# Binding the basic loop face of a helix-hairpin-helix protein

The target is a helix-hairpin-helix domain-containing protein from a Gemmatimonadota bacterium. Proteins with this motif often bind DNA, and the site considered here is fittingly rich in arginine and lysine. That sets the chemical problem. A binder needs acidic or neutral polar groups to meet the positive charge, yet the same surface also holds a few acidic residues, small nonpolar patches and stretches of exposed loop backbone. One kind of side chain cannot serve them all.

The binder is a 90-residue minibinder whose second and third helices face the target. Both the structures and the verdicts on binding came from computation, not from measurement. Each variant was compared with the reference, meaning the best design up to that point.

Target sequence: MQRIISVAVLTICLYGSNAQGQVGKNETVLNPNRAGVEQLLALAQLDSALAEGIIKRRPFIGMEAFDAYLDSTLADSVQAELYVNLFLPINLNTASDAKMKLVPGVGKRMAHEFEEYRPYKSMAQWRREIGKYVDDDELARMERYVFLENRP

Starting binder sequence: DEKSFEEWFQDDPNFRDEMEEIMRDQLFAFETFKELKELKARKAGKGKGKKGGVERDFEEEDRKYQKEREERMKEVMEELMKEMERSRRA

The two are predicted to dock like this:
Amino acid sequence: MQRIISVAVLTICLYGSNAQGQVGKNETVLNPNRAGVEQLLALAQLDSALAEGIIKRRPFIGMEAFDAYLDSTLADSVQAELYVNLFLPINLNTASDAKMKLVPGVGKRMAHEFEEYRPYKSMAQWRREIGKYVDDDELARMERYVFLENRP
Amino acid sequence: DEKSFEEWFQDDPNFRDEMEEIMRDQLFAFETFKELKELKARKAGKGKGKKGGVERDFEEEDRKYQKEREERMKEVMEELMKEMERSRRA
């Protein structure tokens, strides 16, 4: 175990990435695990103390863990506002009901619709099925917070 | 018992992808921590000049941070395996 973990860490650390500081392909949504200090401080819902706490507690394994970390510090309405711009995208095929409801604007009904068409084979399939219930702008907005195969 | 780290890493492409992202997250965390230290130094009125006490405090903070990162990474690997196992069973 120790030897395999050490090799994996070394190999991965040597592997570069072009999309530094952003949530994969979603340019307007900041990644709680990667956003810089100035990016975090630009968010109205965060003060210096909370931004520092986030940085020191990284990495968060998914949106539920990040939400739980903030529960003792921010009111629910403030968290909901924050998540518009600071979010860990959820997996369309595997996310729990709780994770889906963390997506801004996704409540009980929409979470049910997300689950109904599982398993998704492509984002085009998701757009086709969910597009039956929302207009194109809302669909594009929700797409910022989800992924299918690879975390953005 | 459940899969070991080696079994998850060898057998599951999604687990390997998640581990890769976690390692990238670590690199960003190191850079962000340096940025935070620089910001704190500027607010304390110590520009880029180095005075003995302040410089020693940053060295101790770095050492403490590195130890905390090692411990956090072990916790994160365990958290990931638990999350992946829960998703598999659900």

In the starting design, binder helix 2 ran past target residues Asn33, Arg34, Val37 and Glu52, while helix 3 lay along the loop from Arg58 to Ile61 and reached Lys99.

## Helix 2 beside the Arg34 loop

E18D+D25N left predicted affinity about level, and the reference was kept. Both positions are on binder helix 2. Glu18 had formed a salt bridge with target Arg151, which the shorter Asp18 did not hold. Asp25 had paired with Arg34 and Arg151 and hydrogen-bonded to Asn33; Asn25 still packed on Asn33 and hydrogen-bonded to Arg34. New polar contacts from binder Glu70 and Glu75, to target Gln2 and Arg57, may have offset the lost charge pairs.

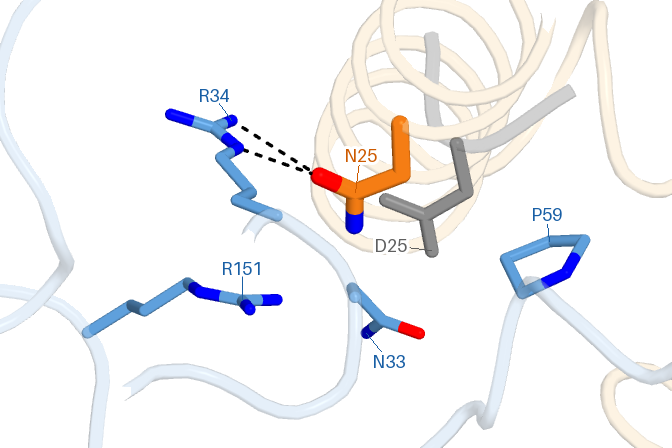
D25N on the binder, with the old side chain in gray, the new one in orange and target residues Asn33, Arg34, Pro59 and Arg151 in blue. These views use one predicted model apiece and draw its polar contacts as dashes; a bond that most other predictions lack is treated as absent in the text.

With E20V+L80I, predicted affinity was far lower, so the reference stood. Glu20 on helix 2 and Leu80 on helix 3 had made no lasting contact with the target. The variant had no dependable predicted placement, which leaves no new contacts to read. The interface does not explain the result, and the two substitutions cannot be told apart.

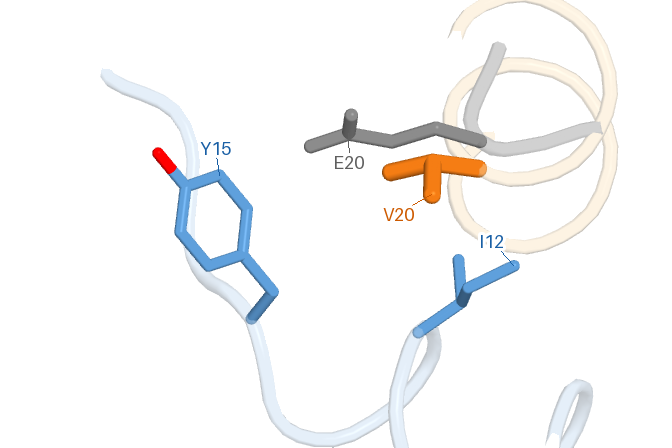
E20V on the binder, laid onto the earlier design's pose, near target residues Ile12 and Tyr15.

F28I+S87E was predicted to boost binding, and the variant became the reference. On helix 2, Phe28 had packed against target Arg34, and the smaller, still nonpolar Ile28 did the same. Near the end of helix 3, Ser87 had only grazed Thr94, as did Glu87. Contacts this similar do not account for the gain, and neither substitution can claim it alone.

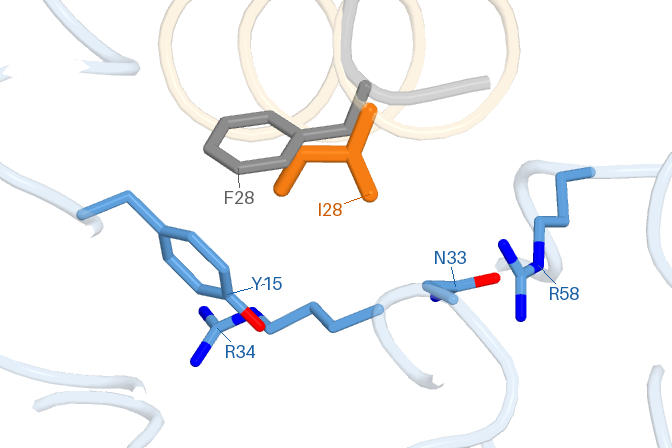
F28I on the binder, with target residues Tyr15, Asn33, Arg34 and Arg58.

## Helix 3 against the Lys56–Arg58 backbone

E18W+I22M+R69E was predicted to diminish binding severely, and it was not carried forward. In the reference, Glu18 paired with target Arg151, Ile22 packed on Ile61, and helix 3 residue Arg69 hydrogen-bonded to the backbone of Lys56 and Arg58. None of the replacements could be placed with confidence. Three substitutions at three contact points give no way to assign the loss, although Glu69 did reverse the charge of a side chain that had been in use.

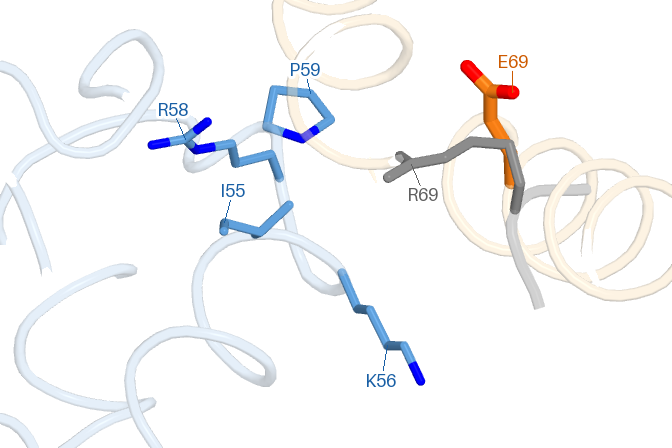
R69E on the binder, with target residues Ile55, Lys56, Arg58 and Pro59.

R69Q, made alone, raised predicted affinity and gave a new reference. Gln69 kept the hydrogen bonds to the backbone of target Lys56 and Arg58 that Arg69 had made. The likely advantage is charge: glutamine is polar but neutral, so it can serve this backbone without adding another positive group beside Lys56, Arg57 and Arg58.

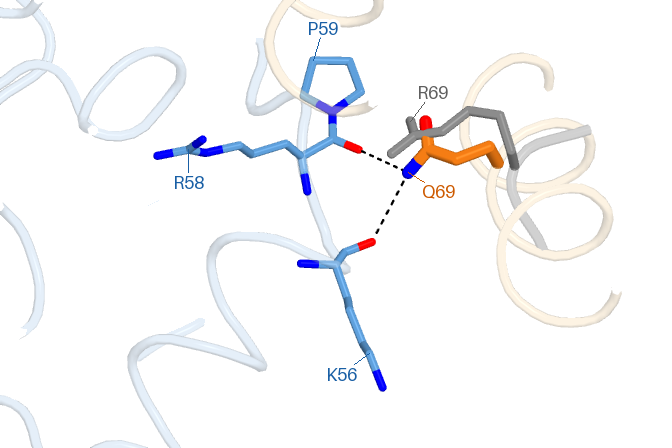
R69Q on the binder, with target residues Lys56, Arg58 and Pro59.

R24E brought no real change in predicted affinity, and the reference remained. Arg24 on helix 2 had packed against target Arg34 despite their like charges. Glu24 turned that into a salt bridge, and the binder shifted in its predicted pose. A better charge match might seem certain to help, but Arg34 already had an acidic partner in binder Asp25, so a second one may have added little.

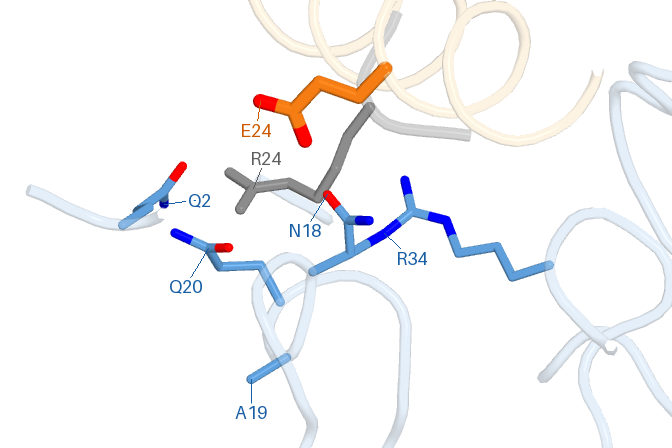
R24E on the binder, with target residues Gln2, Asn18, Ala19, Gln20 and Arg34.

## The Glu52–Lys56 helix face

K40Y+E83Q kept predicted affinity near that of the reference, which was retained. Lys40 on helix 2 had formed a salt bridge with target Glu52, with Lys56 close by; Tyr40 hydrogen-bonded to Glu52 instead. On helix 3, Gln83 lost the salt bridge Glu83 had made with Lys99 and only skimmed Ile61 and Lys99. Binder Arg56 now paired with Glu52, which may have compensated for the lost charge pairs.

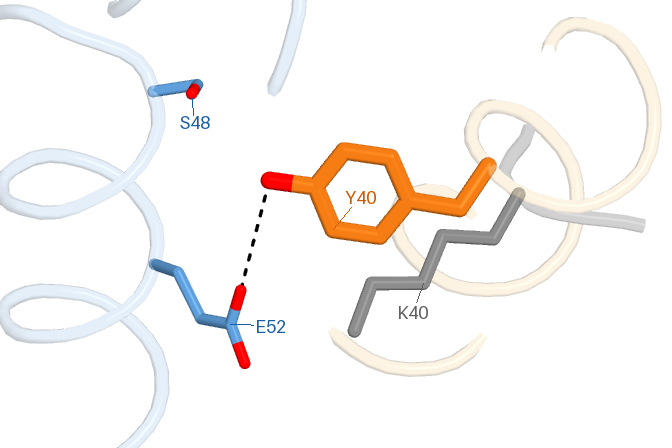
K40Y on the binder, with target residues Ser48 and Glu52.

For F33D+Q69W, predicted affinity decreased greatly, and the reference was unchanged. Phe33 on helix 2 had packed on target Lys56, whereas Asp33 made only slight contact with it and Ile55. Trp69 gave up the backbone hydrogen bonds of Gln69 and packed on Val9. The binder moved, with its Phe5 and Glu6 now meeting the target's first residues, and Thr32 lost its hydrogen bond to Arg58. A large, mostly nonpolar tryptophan was probably a poor stand-in for glutamine at polar backbone, but the share owed to F33D is unknown.

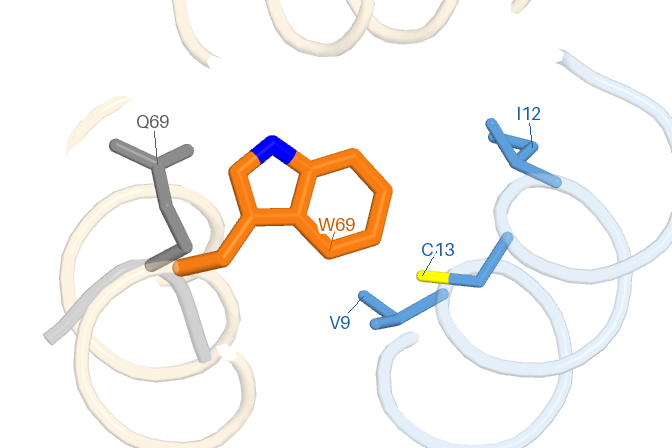
Q69W on the binder, with target residues Val9, Ile12 and Cys13.

Q26D+E31K resulted in far lower predicted affinity and was set aside. Both residues lie on helix 2, and neither had a steady target contact in the reference. No trustworthy pose emerged for the variant. As with E20V+L80I, the contacts offer no explanation, and the effect cannot be divided between the two.

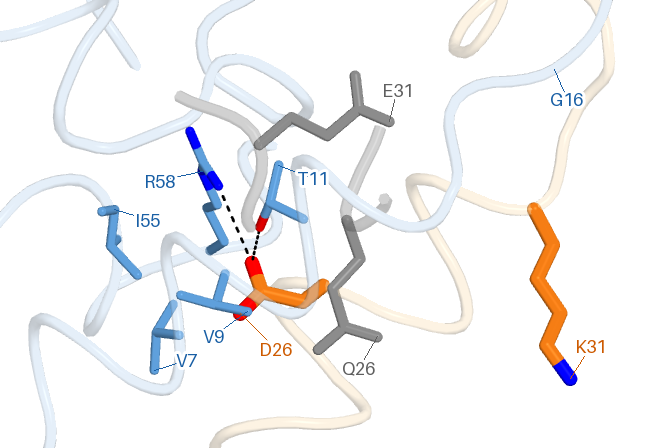
Q26D and E31K on the binder, with target residues Val7, Val9, Thr11, Gly16, Ile55 and Arg58.

## Ile61 and the neighboring loops

L80Y was predicted to bind about as well as the reference, which stayed in place. Leu80 on helix 3 had come only lightly against target Ile61, while the larger aromatic Tyr80 packed on it. Binder Met73 also packed on Pro59, and the backbone of Glu21 hydrogen-bonded to Arg34. The added contact apparently brought no net advantage, a reminder that a fuller interface is not necessarily a stronger one.

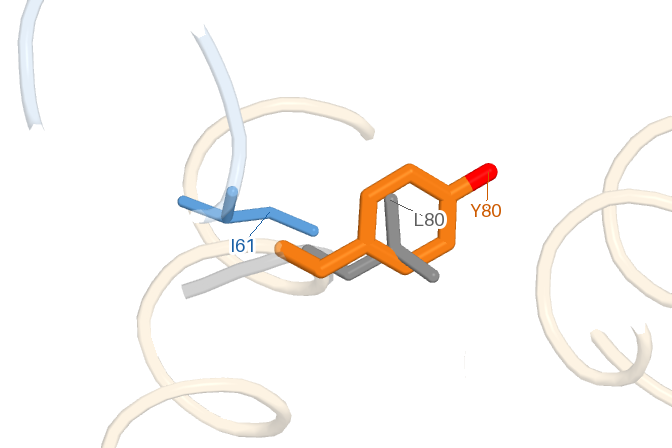
L80Y on the binder, with target residue Ile61.

D25E+Q69K+E87M cut predicted affinity sharply, so nothing was carried forward. Asp25 had bonded to and packed on target Asn33 while pairing with Arg34; Gln69 had held the backbone of Lys56 and Arg58; Glu87 had lightly touched Thr94 and Lys99. The variant yielded no reliable placement. Lys69 put a positive charge back beside a basic stretch, which may have contributed, but the three substitutions were not separated.

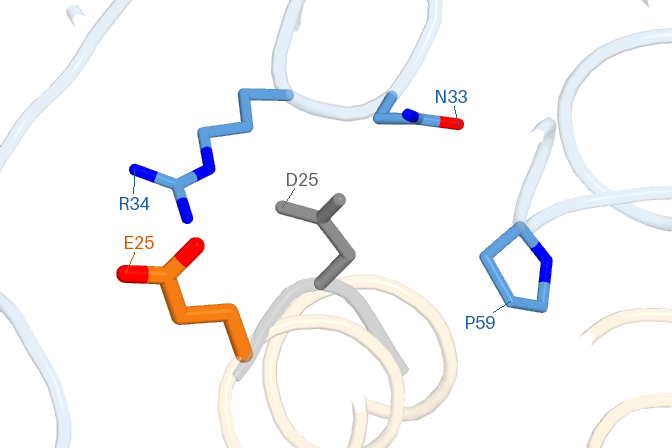
D25E on the binder, laid onto the earlier design's pose, with target residues Asn33, Arg34 and Pro59.

E6M+L27Q made little difference to predicted affinity, and the reference held. Glu6 on helix 1 and Leu27 on helix 2 had no steady contact with the target. Met6 gained none, and Gln27 merely brushed Thr11. With so little interaction altered at either position, a neutral result is unsurprising.

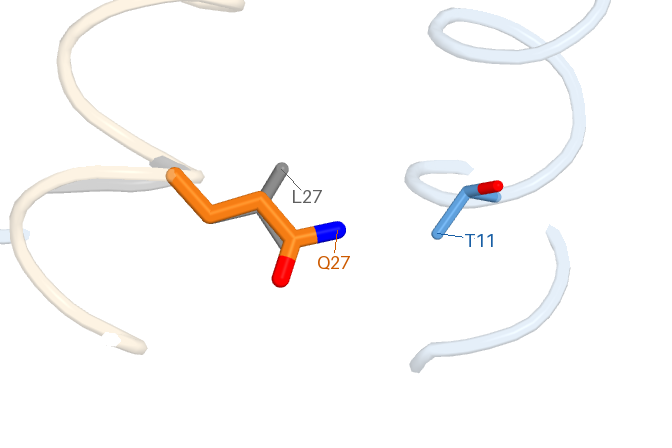
L27Q on the binder, with target residue Thr11.

## Arg34, Val37 and Arg151 along helix 2

D17E+R24Q+L27A gave a predicted affinity similar to the reference's, so no update followed. All three positions are on helix 2. Asp17 had slightly touched target Arg151, and Glu17 did not. Gln24 removed the like charge facing Arg34 but also most of the packing, which may have balanced out. Ala27, like Leu27, had no steady contact. Binder Glu18 now sat near Glu149, an unhelpful pairing of like charges.

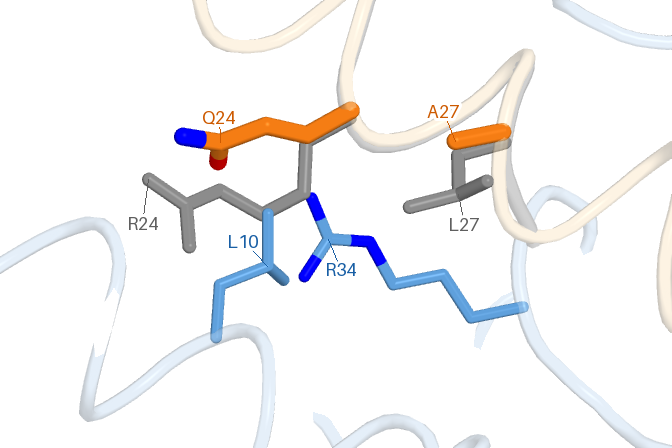
R24Q and L27A on the binder, with target residues Leu10 and Arg34.

E31R+F33Y+L36K was predicted to weaken binding by a wide margin, and the reference was kept. On helix 2, Phe33 had packed on target Lys56 and Leu36 on Val37 and Glu52, while Glu31 had no steady contact. The variant's pose could not be trusted. Lys36 placed a charged group where a nonpolar one had met Val37, a plausible source of trouble, though the other two substitutions may share the blame.

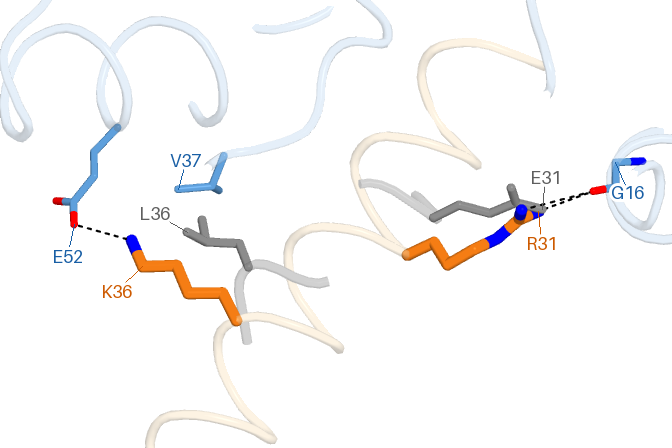
E31R and L36K on the binder, with target residues Gly16, Val37 and Glu52.

E21R+Y65N lowered predicted affinity, a plain loss though not among the severest, and was dropped. Glu21 on helix 2 had paired with target Arg34. Arg21 instead hydrogen-bonded to the backbone of Ile61 and packed on Arg151, whose charge it shares. On helix 3, Asn65 lost the faint contact Tyr65 had with Ile55 and Lys56. The binder shifted, and Gln69 no longer bonded to the Arg58 backbone. Trading an acidic group for a basic one beside two arginines probably hurt, but Y65N was not tested apart.

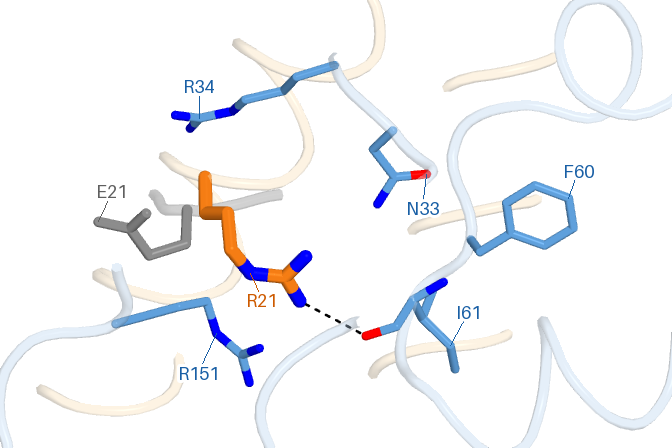
E21R on the binder, with target residues Asn33, Arg34, Phe60, Ile61 and Arg151.

## From Glu149 back to Arg34

E18R+E21N+E38K increased predicted affinity and became the reference. On helix 2, Glu18 had paired with target Arg151; Arg18 paired with Glu149 instead. Asn21 only lightly touched Arg34, giving up the salt bridge of Glu21, and position 38 had no steady contact before or after. Binder Asn14 now packed on Glu149, Ile22 on Pro59 and Glu83 on Ile61, while Thr32 lost its hydrogen bond to Arg58. The new pairing of opposite charges at Glu149 is a reasonable explanation, but the gain belongs to the three together.

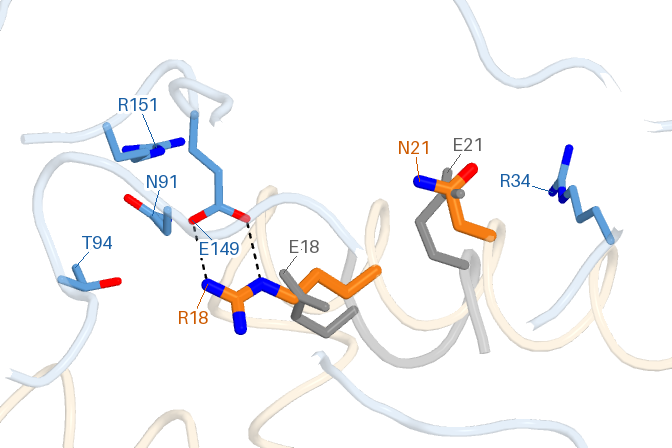
E18R and E21N on the binder, with target residues Arg34, Asn91, Thr94, Glu149 and Arg151.

F9M+R24E produced no clear shift in predicted affinity, and the reference was retained. Phe9 on helix 1 had no steady target contact, nor did Met9. Glu24 again exchanged a like-charge contact with target Arg34 for a salt bridge, and the pose moved. Asp25 still supplied Arg34 with an acidic partner, so the earlier reading of R24E fits here too.

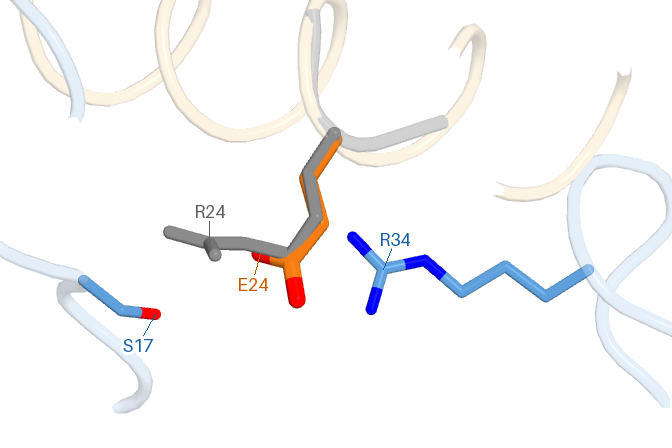
R24E on the binder, with target residues Ser17 and Arg34.

R24E, tried by itself on this reference, also left predicted affinity essentially the same and was not adopted. Glu24 both packed on target Arg34 and formed a salt bridge with it, but binder Phe33 lost its packing on Lys56. That loss may have offset the new attraction, alongside the limited need for another acid near Arg34.

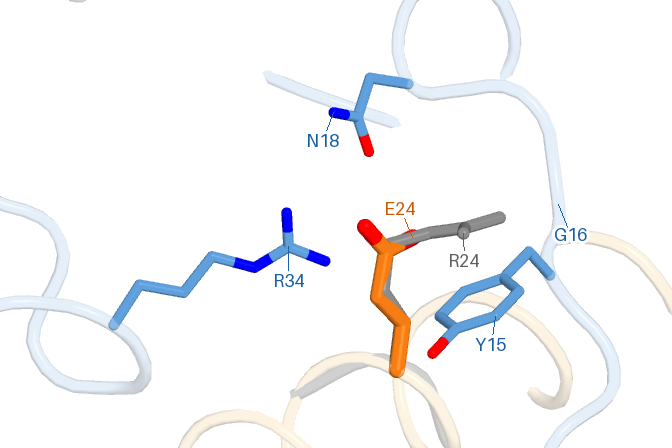
R24E on the binder, with target residues Tyr15, Gly16, Asn18 and Arg34.

## The best design and its interface

The best design overall was the E18R+E21N+E38K variant, which also carried F28I, S87E and R69Q. Its predicted affinity was far higher than that of the starting design, and its interface was predicted with confidence.

Best binder sequence: DEKSFEEWFQDDPNFRDRMENIMRDQLIAFETFKELKKLKARKAGKGKGKKGGVERDFEEEDRKYQKEQEERMKEVMEELMKEMERERRA

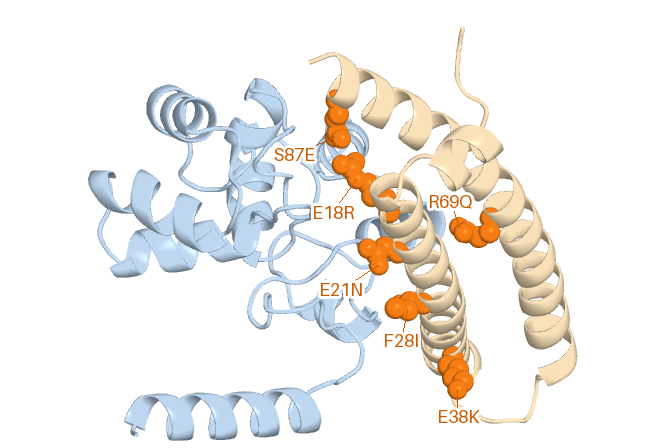
The whole complex, with the target in pale blue, the binder in pale orange and the side chains that differ from the starting design as orange spheres.

## What the predictions favor at this site

The clearest lesson concerned position 69, where the predictions favored a neutral polar side chain. Glutamine improved on arginine when tested alone, while keeping the hydrogen bonds to the backbone of target Lys56 and Arg58. Glutamate, lysine and tryptophan there all appeared in much weaker variants, though always with other substitutions. Nearby Arg72, which was never varied, hydrogen-bonded to the backbone of Arg57 and Pro59 and is worth keeping.

Charge had to be matched locally. Arginine at position 18 suited target Glu149, and Asp25 suited Asn33 and Arg34. Asparagine at 25 was tolerated alongside E18D. At position 21, asparagine was part of a gain and arginine part of a loss, so another positive group near Arg34 and Arg151 is best avoided. Position 24 was forgiving: arginine, glutamine and glutamate performed alike. Glu52 accepted either lysine or tyrosine at position 40.

Nonpolar side chains looked right at positions 22, 28, 33, 36 and 76, which packed against Pro59, Arg34, Lys56, Val37 and Ile61 among others. Isoleucine at 28 came in with a gain shared with S87E. Polar or charged replacements at 33 and 36 occurred only in much weaker combinations, so caution there is sensible but not proven.

Finally, positions without steady target contact were not automatically safe to change. E20V+L80I and Q26D+E31K both lost a dependable pose for reasons the contacts do not show. Such substitutions are better tested singly.